# An antibody Fv against an archaeal AsnC family regulator

The starting design was an antibody Fv modelled against a helix and the adjoining loop and strand of an archaeal AsnC family transcriptional regulator.

Target sequence: METVYVLINVESGALEPVMKKIAEMKNVKDVAVVTGAYDILARIEGEYITDVLTSVVRGIRQIEGVTYTETLVVVKL

Starting design: VH: QVQLVQSGAEVKKPGSSVKVSCKASGYNFDDDTIHWVRQAPGQGLEWMGWIDPEFGLPQYNEKFKGRVTITADKSTSTAYMELSSLRSEDTAVYYCAREYKNVFYWGQGTTVTVSS VL: DIQMTQSPSSLSASVGDRVTITCKASQNIKTSVAWYQQKPGKAPKSLISSASTLKSGVPSRFSGSGSGTDFTLTISSLQPEDFATYFCQQDDGYTSTFGQGTKVEIK

Predicted complex (target, then binder):
């Protein structure tokens, strides 16, 4: 099981539409509006890291209103 | 202004390889995937694969049996597609395309002719 | 892999005609369909994304509809510049498939 967390910024007024679209994605296990430098935190899980990263680059980044993403890959120790 | 400028036409013999370049400008190259699509004469569009320049992770159409290699060079904002073990049916126009908000923005195409 | 079956493969039409082109996906792809127009010697041009979203600069006579497996591109009143080949595309986020194309010719 591979996990990433994605920090997401959105355009003014795009928060709810973007949250709804992220929540509909099959690999997204949690999504929250957060305080601080970013607007949204999402957790994405999948069997293969390439599928998880694909959900970011072909999914989240394509959503209208998303202006920035930062991907945090979970490292298993 | 966003541009994708591809390398020039190539004439190749069967069994050789071709490497097509796609130089991007007008946006942050790392942010968006680059797709490769080919079109044989009089035929439809055939998706070959894509790469994300940030992670350097490609995805390929299995149909090409590992003959295709897609790479990206962030320092030159250039994507590459290399097709090996060329056959006459590989004769086509090869396009690169940037995906931005679910829309493809296409390069001008590169004609590759494979003949003996 | 998801297959896109496009029909018809070609059609002849007159200026002013209503033209309908269909694509059928081999499985449910919700609205993950794009439509492209291609003229000879040119790269394809995006017309529609997400089954029904008209792209900027595309004339309003173009429209797209459908969800699930059945998708339609409609040109409400064909113009001389609309004689071209049209492709549907599905993209499931991992791989992409194009329909075979529909050539629209002047009668």

The structures and binding changes described here were predicted by computation, not observed in experiments. Residues are numbered sequentially along each chain, without an antibody numbering scheme. Binder residues carry VH or VL, and all others belong to the target.

VH T33, W50 and F55 covered the helix around V57. Target R58 formed salt bridges with VH E99 and VL D91, as R61 did with VH D52 and E54. VH K101 and N102 met the end of the helix at Q62, and VL Y94 lay against D51 and T54. Each variant was built on, and compared with, the best design so far, called the template.

## R61 and the loop beyond the helix

The first variant combined D to L at VH position 31 with D to Y at VH position 52, and the model suggested lower affinity. VH L31 kept the backbone hydrogen bond to R61, which needs no particular side chain. VH Y52 still touched V57 but could not pair with R61, and VH E54 lost its salt bridge too. Leaving the arginine without acidic partners was a plausible cause, though neither mutation was tested alone.

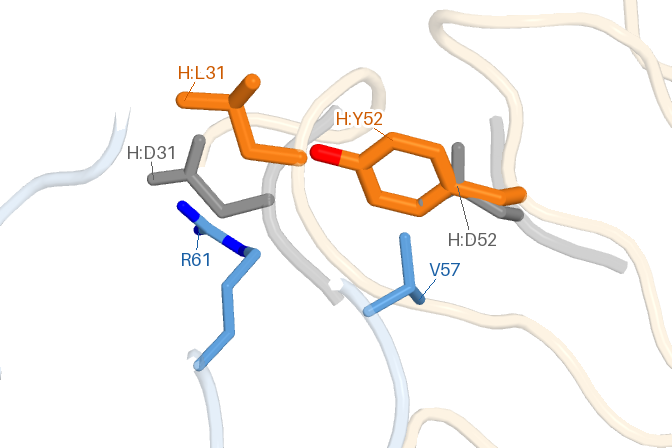
VH D52Y and D31L near V57 and R61, with old side chains gray, new ones orange and target residues blue, as in all close-ups. Throughout, dashed lines are the polar contacts of just the one model drawn; a bond that most other predictions lack is treated as absent in the text.

With K to Y at VH position 101, in CDR-H3, predicted binding held about steady. The lysine had hydrogen-bonded to the backbone of R61, I63 and V66. Tyrosine kept the V66 bond and the contacts with Q62, and laid its ring against I63 and E64. New packing apparently offset the lost bonds, and the template was unchanged.

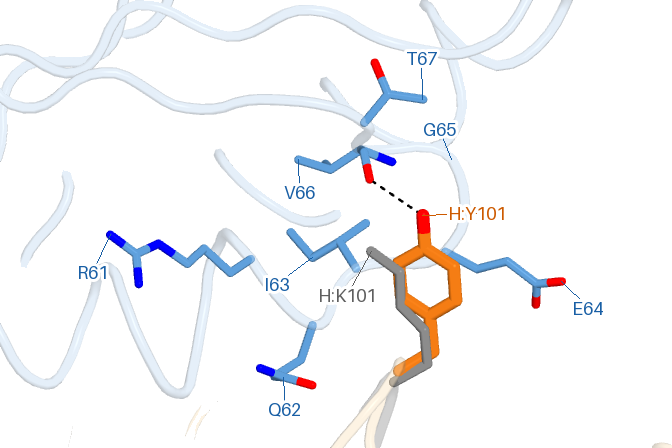
VH K101Y beside the target segment from R61 to T67.

## The helix face around V57 and R58

Once T to M at VH position 33 and L to N at VH position 57 were made, the predicted interaction was severely undermined. VH T33 had sat against V57 and R58, whereas VH L57 only grazed T50 and L53. The model could not place this variant reliably, so its contacts were unknown. Methionine may have been too long for the site, but the mutations could not be separated.

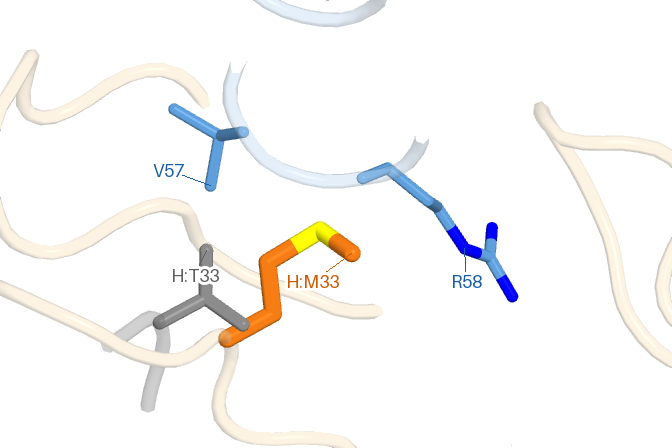
VH T33M with target V57 and R58.

The model suggested that W to Q at VH position 50, together with E to Y at VH position 99, left affinity far lower. The tryptophan had spanned T54, V57 and R58, and the glutamate had paired with R58. No dependable binding geometry emerged. Removing either the broad aromatic surface or the charge could have been responsible.

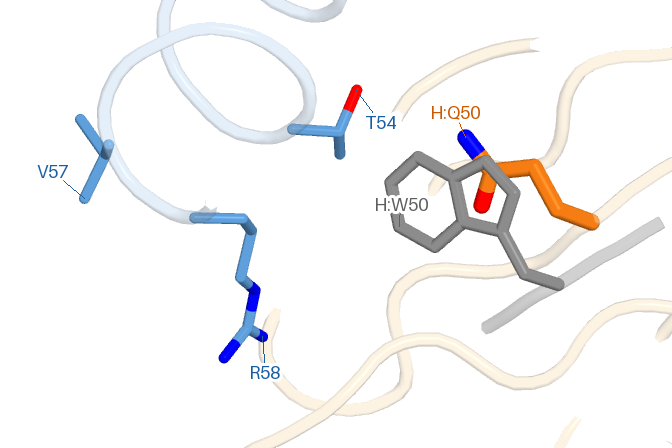
VH W50Q facing T54, V57 and R58.

Introducing T to D at VH position 33 alone gave much looser predicted binding, again without a trustworthy arrangement of the complex. An acid near R58 might seem attractive, but the threonine had also touched the nonpolar V57. Burying a carboxylate there probably cost more than any new ion pair could repay.

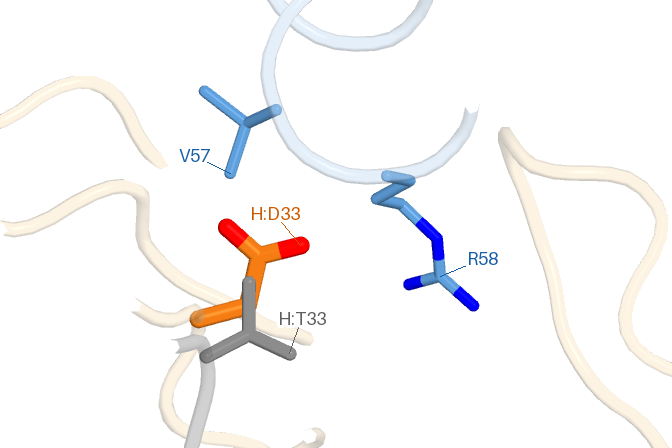
VH T33D next to V57 and R58.

## The flanks of the helix

Once L to T at VH position 57, D to N at VL position 91 and G to Y at VL position 93 were made, the modelled interaction was weakened. VH T57 only brushed T50, and VL N91 replaced the salt bridge to R58 with a hydrogen bond. VL Y93 kept its backbone bond to R58 and added packing against T54, R58 and G59. The added contacts did not yield a net gain, and no single cause could be assigned.

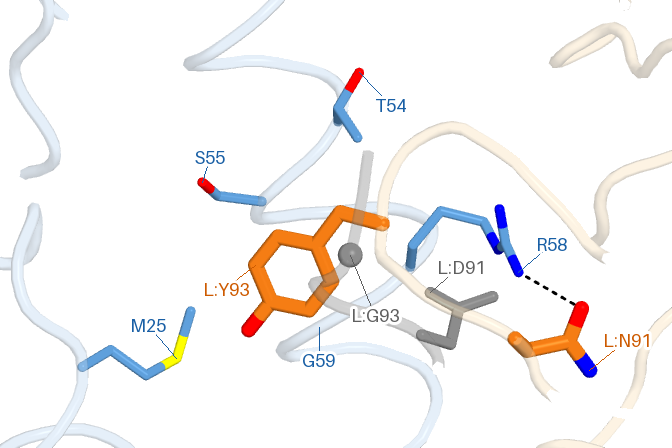
VL G93Y and D91N with target residues including T54, R58 and G59.

For K to H at VH position 101 with D to E at VL position 91, the model suggested reduced affinity. Histidine still hydrogen-bonded to the loop backbone at I63 and V66, but VL E91 scarcely reached R58 despite keeping its charge. VL Y94 gained a hydrogen bond to D51, while VH T33 lost contact with R58 and VH W50 with T54. The longer acid may have fitted poorly and disturbed the helix contacts.

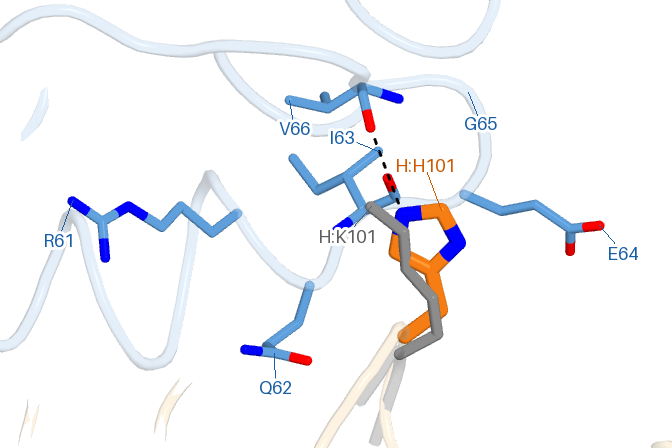
VH K101H alongside target residues R61 to V66.

With F to G at VH position 55, predicted binding was far looser, and the model found no convincing placement. The phenyl ring had covered L53, V57 and T71, bridging helix and strand. Glycine presumably left this largely nonpolar patch uncovered and may also have made CDR-H2 more flexible.

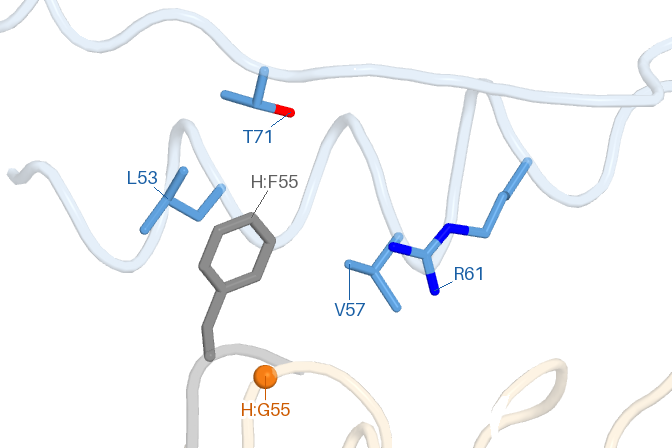
VH F55G near L53, V57, R61 and T71.

## From Q62 to the adjoining strand

Once Y to K at VH position 100 and K to Y at VH position 101 were made, the predicted interaction was strengthened, and this variant became the template. VH Y101 packed against Q62, I63 and E64 as it had when introduced alone. VH L57 settled against T50, and VL Y94 lost its packing against D51. Since VH Y101 alone had been neutral, VH K100 seemed to matter, by itself or in combination. The contacts did not explain why, as both residues tried at position 100 only skimmed Q62.

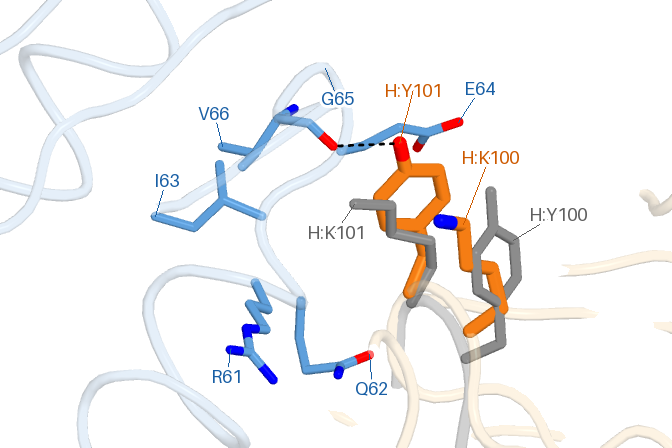
VH K101Y and Y100K beside target residues R61 to V66.

The model suggested that D to Q at VH position 31 raised affinity further, and the mutation was carried forward. In the template, the aspartate had only marginal contact with R61. The longer, neutral glutamine reached the strand, resting against Y68 and hydrogen-bonding to the backbone of T69, which probably extended the useful interface. VH Y101 also gained a hydrogen bond to the G65 backbone, and VL Y94 one to D51.

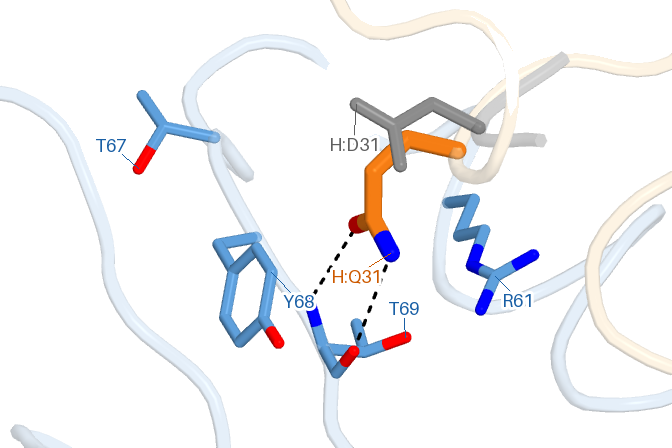
VH D31Q with R61, T67, Y68 and T69.

## Around the arginines and the ends of the site

Introducing T to I at VH position 33 and D to I at VH position 52 loosened predicted binding. Both isoleucines kept the earlier packing, but position 52 no longer paired with R61. VH W50, F55 and L57 lost contact with V57, T71 and L53, respectively. The branched side chains may have crowded their neighbours while sacrificing a useful charge.

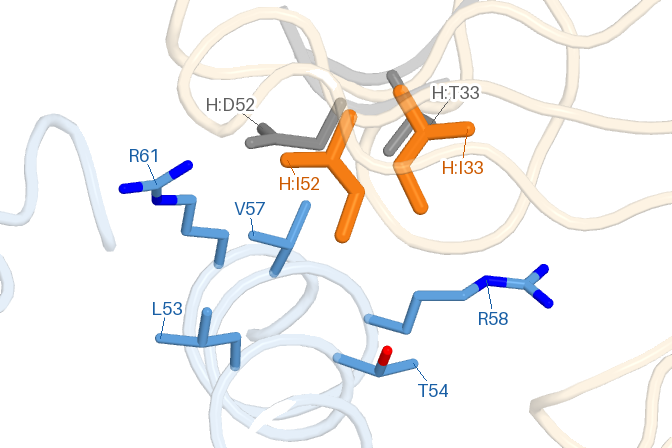
VH T33I and D52I against L53, T54, V57, R58 and R61.

Once D to E at VH position 32, E to D at VH position 99 and G to L at VL position 93 were made, the modelled interaction was strengthened, giving a new template. Position 32 had no lasting target contact before or after. VH D99 kept the R58 salt bridge but no longer touched Q62, and VH T33 lost contact with V57. VL L93 added packing against R58 while keeping its backbone bond, and the VL D92 backbone also bonded to that arginine. Closer enclosure of R58 was a reasonable explanation, although no mutation was isolated.

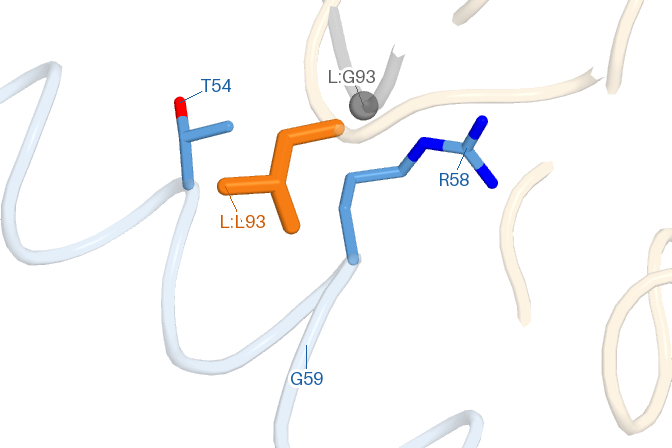
VL G93L beside T54, R58 and G59.

The model suggested that Y to R at both VH position 101 and VL position 94 left affinity much lower. VH R101 still touched Q62 and E64 but lost the I63 packing and the bonds to the G65 and V66 backbone. VL R94 made no stable contact, where tyrosine had engaged D51 and T54. Neither arginine formed a salt bridge with the nearby target acids. Despite some new contacts by other VH residues, the Fv seemed to have lost its grip at both ends of the site.

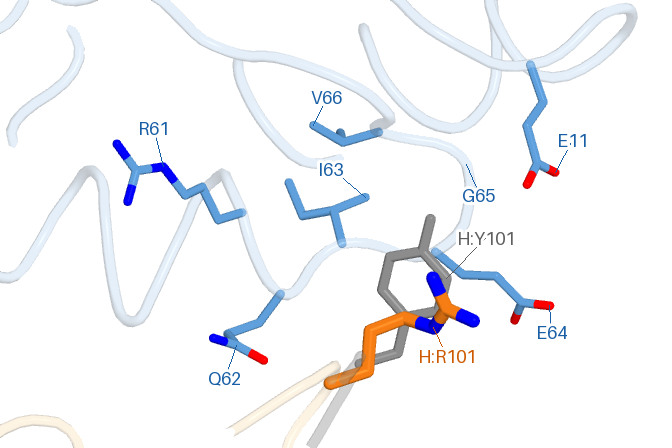
VH Y101R with E11 and target residues R61 to V66.

With D to E at VH position 52, D to P at VL position 92 and L to E at VL position 93, predicted binding was looser. VH E52 preserved the contacts with V57 and R61, and VL P92 kept its backbone bond to R58. VL E93, however, gave up the leucine's packing and backbone bond, and VL D91 lost its salt bridge. VH T33 exchanged packing against R58 for a hydrogen bond. The combined disturbance around R58 probably contributed.

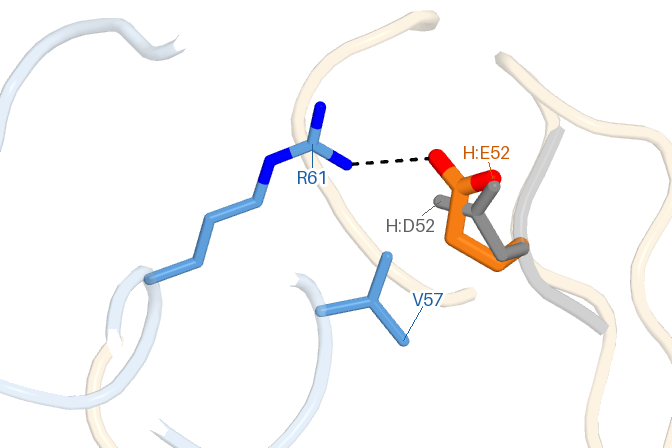
VH D52E near V57 and R61.

Once D to Q at VL position 91 was made, the predicted interaction was essentially preserved, and the template was retained. A hydrogen bond to R58 replaced the salt bridge, and VH T33 lost its packing against that arginine. A neutral polar partner apparently sufficed here, perhaps because VH D99 still supplied a countercharge.

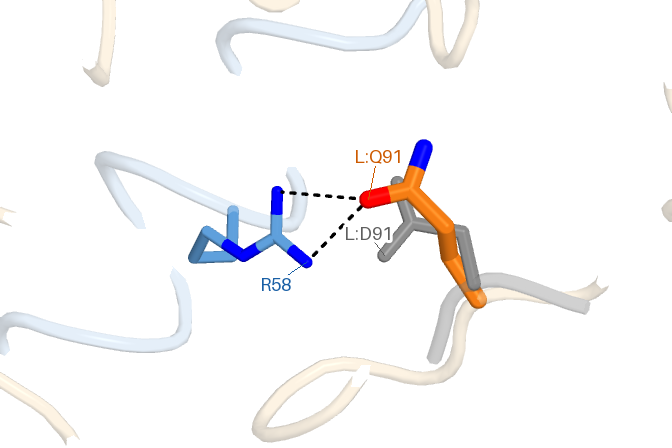
VL D91Q facing R58.

## The complete interface

The best design came from the twelfth variant and carried VH D31Q, D32E, E99D, Y100K and K101Y, with VL G93L. Its predicted binding was far better than that of the starting design, and its interface was modelled with confidence.

Final design: VH: QVQLVQSGAEVKKPGSSVKVSCKASGYNFDQETIHWVRQAPGQGLEWMGWIDPEFGLPQYNEKFKGRVTITADKSTSTAYMELSSLRSEDTAVYYCARDKYNVFYWGQGTTVTVSS VL: DIQMTQSPSSLSASVGDRVTITCKASQNIKTSVAWYQQKPGKAPKSLISSASTLKSGVPSRFSGSGSGTDFTLTISSLQPEDFATYFCQQDDLYTSTFGQGTKVEIK

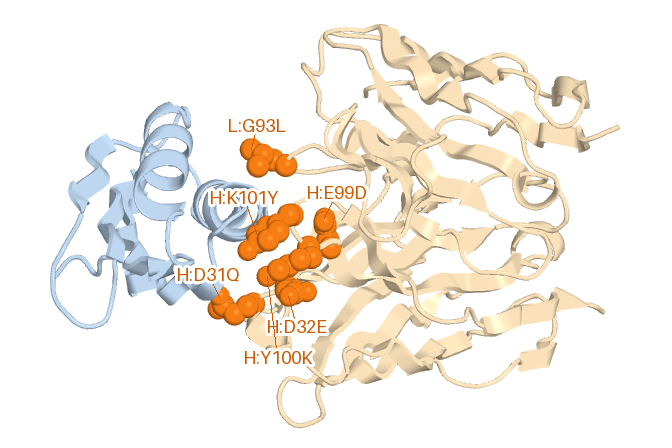
The final complex, with the target pale blue, the binder pale orange and side chains that differ from the start shown as orange spheres.

The predictions favored aromatic cover for the helix face from VH F55 and W50, with a small, uncharged threonine at VH 33. They favored acids at VH 52 and 54 for R61 and at VH 99 for R58. Leucine at VL 93 accompanied a gain, while VL 91 accepted aspartate or glutamine. At the edges, they favored glutamine at VH 31 reaching the strand, VH K100 paired with Y101 at the loop, and tyrosine at VL 94 against D51 and T54.

The clearest changes to avoid were an acid at VH 33 and removal of the ring at VH 55. Evidence from combined mutations also argued against larger residues at VH 33, nonacidic residues at VH 52, losing VH W50 together with the acid at VH 99, and replacing the tyrosines at VH 101 and VL 94 with arginine.